The starting design was a 125-residue nanobody that sat against a PRC-barrel domain-containing protein from Alphaproteobacteria, using all three CDR loops and a little of its framework.

Target sequence: MTVTRSDYPESIENRLPVEETDRTISSDKVSGTSVYDAQDQKIGPIHCVMIDKYDGQVRYAVMSFGGFLGMGEQYHPLPWSVLRYDEKLGGYVVGIKKEALETGPSFGRDKMPAFDRAYGMGVYGHYGVPF

Starting nanobody: QVQLQESGGGLVQAGGSLRLSCAASGRTNDLLGVGWFRQAPGKEREFVAAIGWSFSRTKYVDSVKGRFTISRDNSKNTVYLEMNSLKPEDTAVYYCGAQDFERRGADGIDGMNYWGQGTQVTVSS

Modelled complex:
Amino acid sequence: MTVTRSDYPESIENRLPVEETDRTISSDKVSGTSVYDAQDQKIGPIHCVMIDKYDGQVRYAVMSFGGFLGMGEQYHPLPWSVLRYDEKLGGYVVGIKKEALETGPSFGRDKMPAFDRAYGMGVYGHYGVPF
Amino acid sequence: QVQLQESGGGLVQAGGSLRLSCAASGRTNDLLGVGWFRQAPGKEREFVAAIGWSFSRTKYVDSVKGRFTISRDNSKNTVYLEMNSLKPEDTAVYYCGAQDFERRGADGIDGMNYWGQGTQVTVSS
């Protein structure tokens, strides 16, 4: 039985033929793009980005970590300004120390925060970048 | 293409200590994590402890909590299992296993892409 792609949301085959350029990346592509530490060790993928509804700025890259040997997935919201795209790796390098990442704000799937102003100030303050 | 080599097994009296090593080589940049498993005679291989390759998040089976410590030395691509207060029931062949991002989401033994050959730990009364 053949089922058309229009019957299934989020089908990969509905993607546009150009998913990134030299300066831009589509929202479909940014999800799943890898995040690396300064030693080029893969940490985990970007799960999604949280975009401000009113000004269109990306407030957070939500990186996922875990899903390994009974350790459940945890989500780490990162200010976009701590990420730098690396063409050689084809992904983002986080410019902060591993201790800061490991002790940073995180949440499980069943405990998503509201991403309100107070939460955002906490996240950005933890990483030492302006909100 | 990751190779794992265990070492550090041996014979020890009850109450004693051993440190096992799991040296990883090859394309280790894509590893998600490393776990220690053990198999006693006549039993199925069971999970003991795990540590993330990038983050030092750890997990232990309840029976070893407080006695075993898993750790990692990134400069040597090596994971350690420090086993203290050993009991005769800890006697087993200990295996290290590694999971890469390709197998992300798979649990337990079935989630491991790579295995070492094992090292025998024997705890005498």
């Amino acid at each position: 039985m053949t089922v058309t792609r229009s019957d299934y949301p989020e089908s990969i085959e509905n993607r546009l033929p150009v998913e990134e350029t030299d300066r831009t990346i589509s929202s479909d592509k940014v999800s799943g793009t890898s995040v690396y530490d300064a030693q080029d060790q893969k940490i985990g993928p970007i799960h999604c980005v949280m975009i401000d509804k009113y000004d269109g700025q990306v407030r957070y890259a939500v990186m996922s970590f875990g899903g390994f040997l009974g350790m459940g997935e945890q989500y780490h919201p990162l200010p976009w300004s701590v990420l730098r795209y690396d063409e050689k790796l084809g992904g983002y390098v986080v410019g902060i120390k591993k201790e800061a990442l490991e002790t940073g704000p995180s949440f499980g799937r069943d405990k998503m925060p509201a991403f309100d102003r107070a939460y955002g100030m906490g996240v950005y303050g933890h990483y030492g970048v302006p909100f | 293409q990751v190779q794992l080599q265990e070492s550090g097994g041996g014979l020890v009296q009850a109450g004693g200590s051993l440190r096992l090593s799991c040296a990883a080589s090859g394309r280790t940049n894509d590893l998600l994590g490393v776990g220690w498993f053990r198999q006693a005679p006549g039993k199925e291989r069971e999970f003991v402890a795990a540590i993330g390759w990038s983050f030092s998040r750890t997990k232990y089976v309840d029976s070893v909590k407080g006695r075993f410590t898993i750790s990692r030395d990134n400069s040597k691509n090596t994971v350690y299992l420090e086993m203290n207060s050993l009991k005769p029931e800890d006697t087993a062949v200990y295996y290290c296993g590694a999971q890469d991002f390709e197998r992300r989401g798979a649990d337990g033994i079935d989630g491991m892409n790579y295995w070492g050959q094992g090292t025998q730990v024997t705890v005498s009364s």

All structures and effects described here came from prediction, not measurement, and real binding may differ. Numbering is sequential along each chain.

The nanobody's L32 and Q99 lay against target F68, while its F37, A50 and M112 gathered around target L69. In CDR2, F55 nestled among target I43, F65, K98, L101 and E102. In CDR3, F101 covered target K42, I43 and G44, and R104 formed a salt bridge with target E73.

On this prediction, the first design, F101->D/M112->H, would bind far more weakly than the start. No reliable pose emerged. Both changes made hydrophobic CDR3 contacts more polar, which may have undone the packing on target K42 to G44 and L69, but their effects could not be separated.

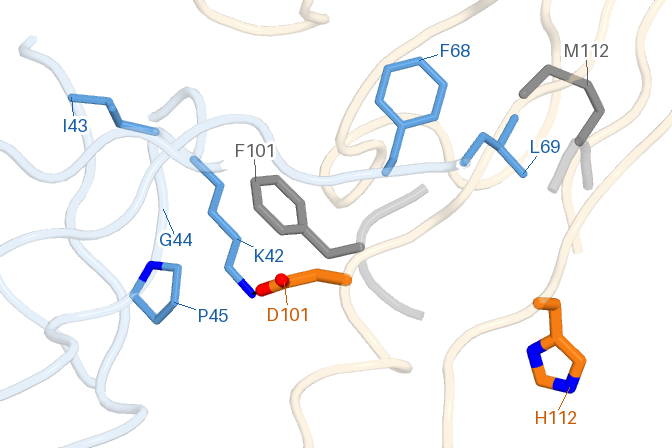
F101->D/M112->H is shown with old side chains in gray, new ones in orange, and target K42 to P45, F68 and L69 in blue. Here and below, any dashes link polar atoms that lie close in one sampled model; the discussion ignores those that don't recur across predictions.

When I51->L in CDR2 was assessed, it was predicted to bind less strongly than the start. Either side chain only grazed target F68, so the cost was probably indirect. Although some contacts formed elsewhere, binder A50 lost target L69 and binder F55 lost target I43.

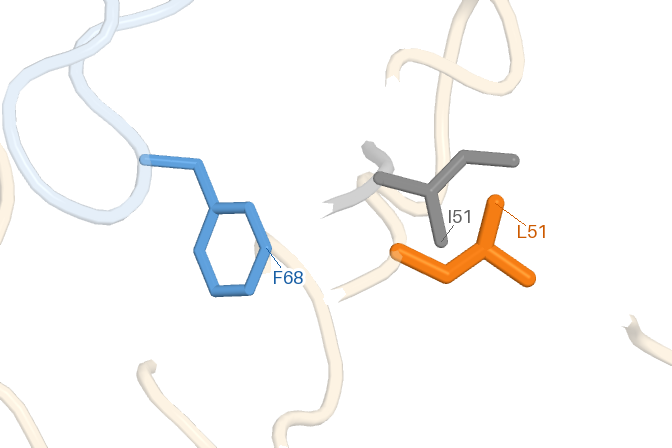
I51->L is shown beside target F68.

With G52->M, the starting design was expected to be outperformed. This CDR2 glycine had scarcely reached target F68, whereas methionine packed against target F65, G66 and M71. A flexible, nonpolar side chain plausibly filled empty space along this greasy stretch. Binder F47 also gained contact with target L69, and the change was kept.

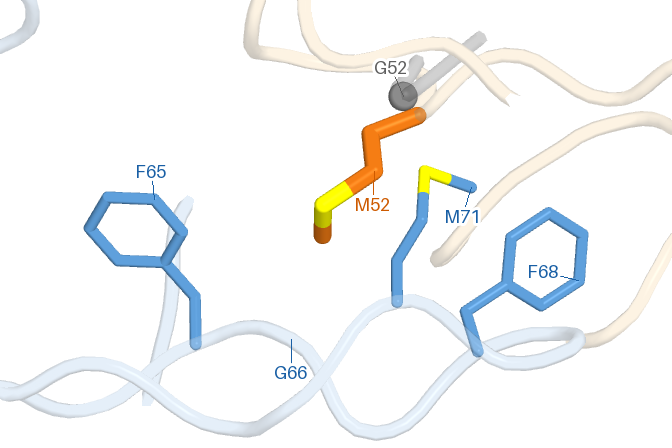
G52->M is shown with target F65, G66, F68 and M71.

N29->R/L32->F in CDR1 pushed predicted binding below that of the best design so far. Binder N29 had hydrogen-bonded with target D40, Q41 and K42, but arginine retained only the backbone bond to Q41. Binder F32 kept leucine's contact with target F68 and added G66. The lost bonds may have outweighed the extra packing, though neither change was tried alone.

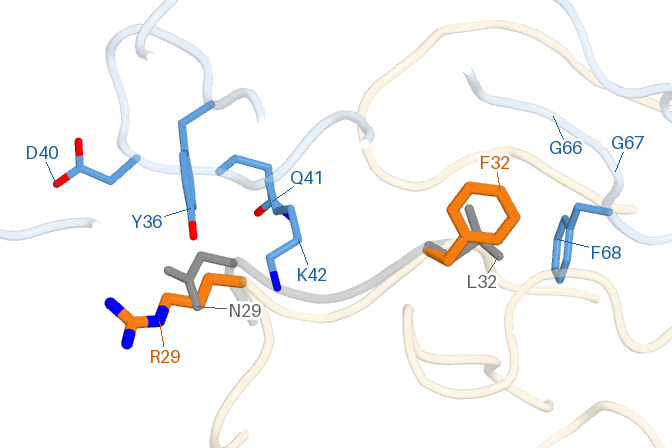
N29->R/L32->F is shown with target D40 to K42 and G66 to F68.

For G33->R/F101->V, computed binding was much lower. Binder G33 had just brushed target F68, and binder F101 had covered target K42 to G44; afterward the nanobody could not be placed with confidence. Crowding by arginine, the smaller surface of valine, or both could have been responsible.

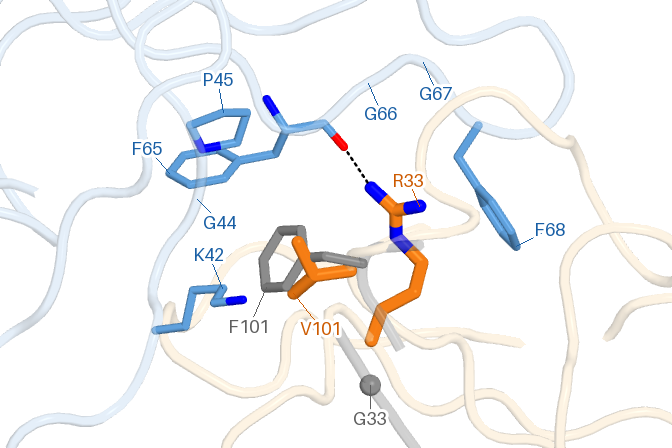
G33->R/F101->V is shown with target K42, G44, P45 and F65 to F68.

The predicted binding outlook for R104->Y was positive. Arginine had rested on target P45 and paired with E73. Tyrosine kept the P45 contact, added packing on target F65, and hydrogen-bonded to target S64, E73 and the F65 backbone. A ring tipped with a hydroxyl apparently suited this partly polar patch better than a positive charge did. Y104 was carried forward with M52.

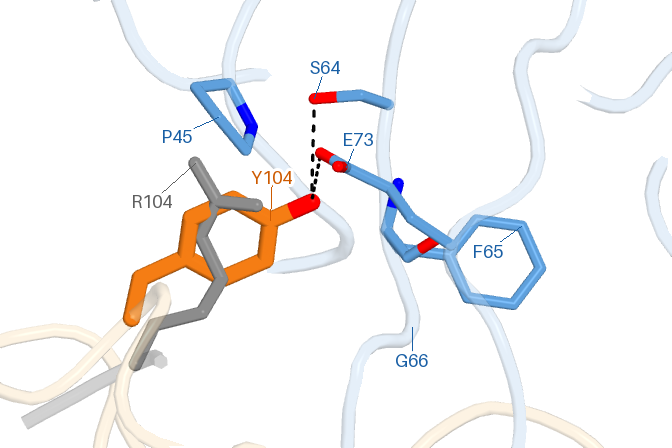
R104->Y is shown with target P45, S64, F65, G66 and E73.

As modelled, G33->A/G108->H would make binding far weaker. Alanine, like glycine, hardly met target F68, and histidine made no lasting contact where binder G108 had skimmed target L69. Yet the pose shifted, parting binder F37 and F47 from target L69 and breaking the salt bridge from binder D30 to target K42. One or both glycines may have provided necessary room or backbone freedom.

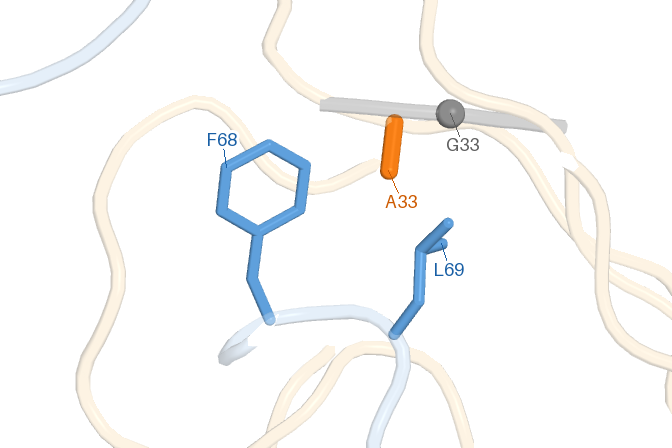
G33->A is shown with target F68 and L69.

The F55->M/S56->K design was predicted to bind more strongly than the best design so far. Methionine kept the packing on target F65, L101 and E102 but gave up I43. Lysine preserved the backbone hydrogen bond to target E102, while serine's side-chain bond disappeared. Elsewhere, binder M52 regained target G66, and binder Y104 lost its bond to target S64. These mixed contacts did not readily explain the gain, and both changes were kept together.

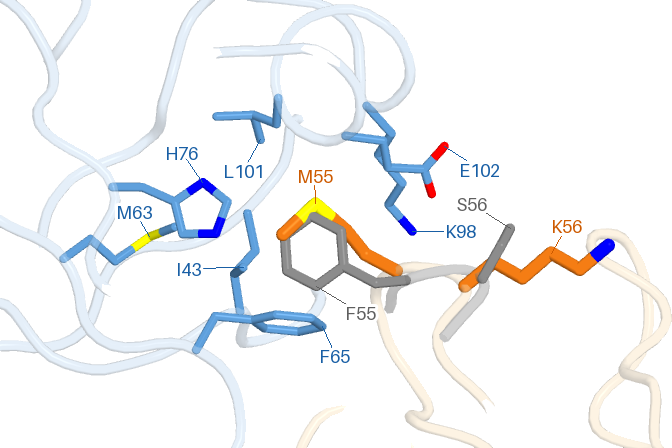
F55->M/S56->K is shown with target I43, F65, K98, L101 and E102.

With T58->I, the best design so far was expected to be roughly matched. Threonine and isoleucine alike made only glancing contact with target M71, so the added hydrophobic surface probably had little to pack against. Threonine stayed.

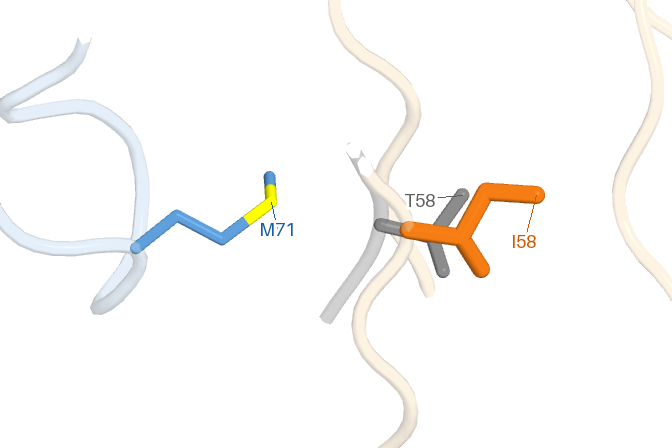
T58->I is shown beside target M71.

M55->E drove predicted binding sharply downward. Methionine had lain against target F65, L101 and E102, but glutamate found no stable partner. The pose moved, and binder N29 lost contacts with target D40 to K42. A carboxylate was probably costly to bury among nonpolar side chains, especially beside the negative charge of target E102.

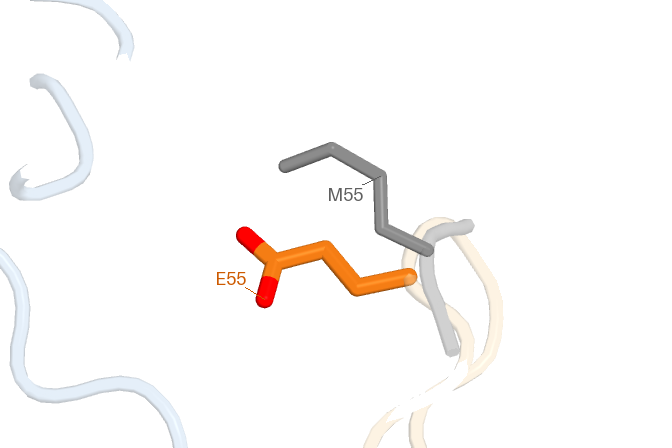
M55->E is shown with the previous binder laid onto the new pose.

For F101->N, modelled binding was far lower. The ring that had spanned target K42 to G44 was gone, and no dependable pose remained. Made alone, this change supported what the paired aspartate and valine changes had only suggested: the position seemed to need a broad hydrophobic face, such as can lie flat over a glycine's exposed backbone.

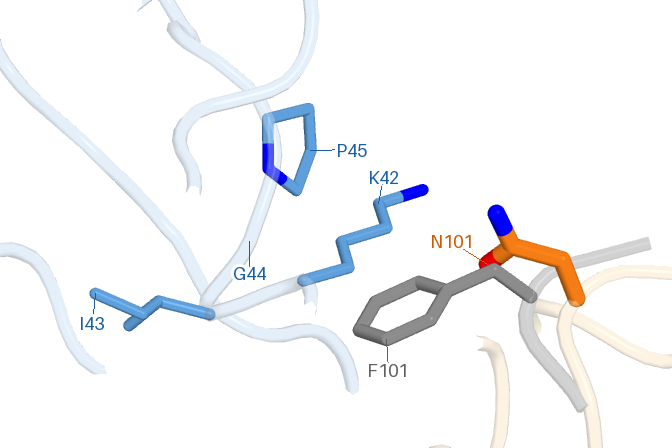
F101->N is shown with target K42, I43, G44 and P45.

The computed outlook for binding with Y104->E was negative. Tyrosine had packed against target P45 and hydrogen-bonded to E73. Glutamate did neither, and it brought a negative charge close to target E73. Repulsion was a likely cause, since both arginine and tyrosine had been able to partner that carboxylate.

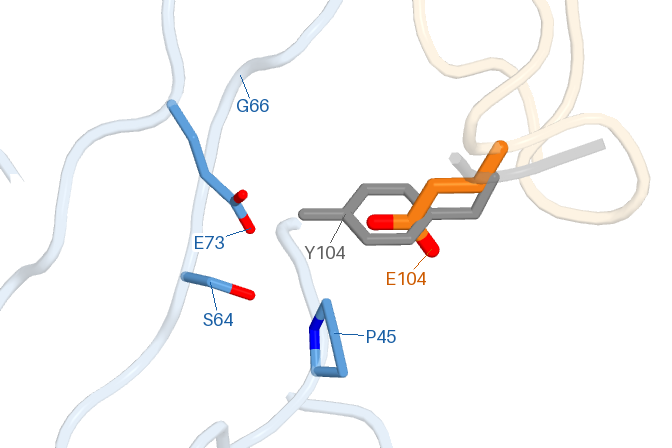
Y104->E is shown with target P45, S64, G66 and E73.

According to the prediction, the reversion M52->G would weaken binding. Methionine's packing on target F65, G66, F68 and M71 dwindled to faint contacts at most, and binder A50, Q99 and M112 all lost target F68. The methionine thus appeared to support the surrounding contacts as well as make its own.

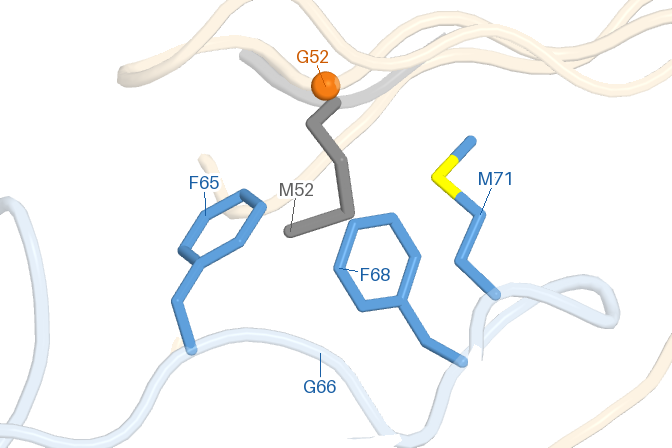
M52->G is shown with target F65, G66, F68 and M71.

Assessed next, D30->W was predicted to bind about as strongly as the best design so far. The salt bridge to target K42 vanished, and tryptophan merely skirted target Y36, Q41 and K42. That ion pair may have contributed little, as is common near solvent. The change was not adopted.

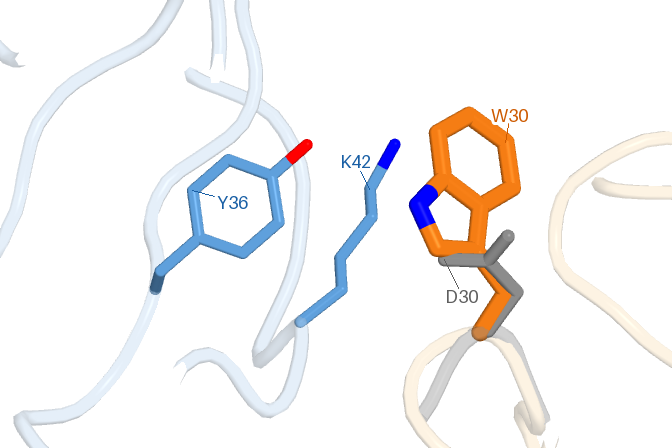
D30->W is shown with target Y36 and K42.

With D107->G, the best design so far was expected to be about equalled. Neither residue at this CDR3 position held a persistent contact with the target, so there was presumably little to lose. Aspartate remained.

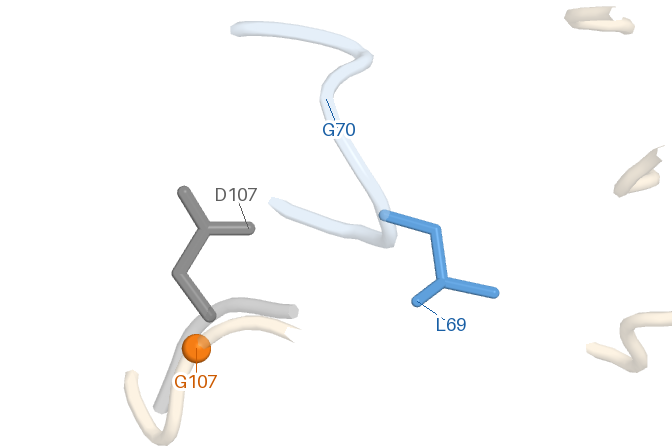
D107->G is shown with target L69 and G70.

The best design overall carried G52->M/F55->M/S56->K/R104->Y. It was predicted to bind far better than the start, and its interface was modelled with moderate confidence.

Final nanobody: QVQLQESGGGLVQAGGSLRLSCAASGRTNDLLGVGWFRQAPGKEREFVAAIMWSMKRTKYVDSVKGRFTISRDNSKNTVYLEMNSLKPEDTAVYYCGAQDFERYGADGIDGMNYWGQGTQVTVSS

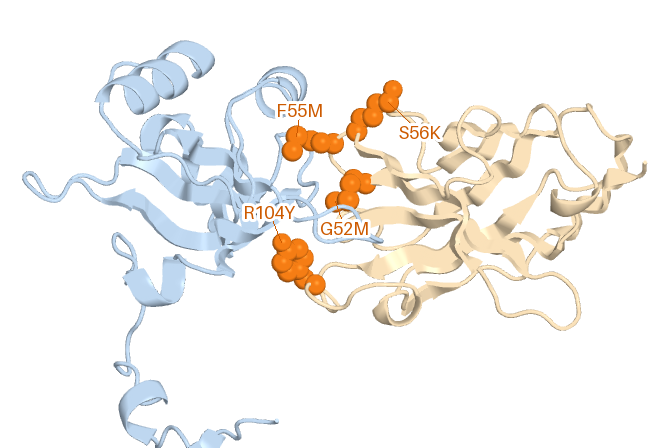
The final complex is shown with the target in pale blue, the binder in pale orange, and side chains that differ from the start as orange spheres.

Taken together, the predictions favored a binder that covered target F65, F68, L69 and M71 with nonpolar side chains: methionine at binder position 52, accompanied by L32, F37, F47, A50 and M112. They favored phenylalanine at binder position 101 over target K42 to G44, and tyrosine at 104 to meet target P45 and hydrogen-bond to E73. Binder position 55 suited a hydrophobic residue, with methionine faring best when paired with lysine at 56. Binder positions 30, 58 and 107 each tolerated the one change tried.

The predictions argued against acidic residues at binder positions 55 and 104, near the target's glutamates, and against a small or polar residue at 101, glycine at 52 or leucine at 51. On the less certain evidence of paired changes, they also favored leaving binder N29, L32, G33 and G108 alone.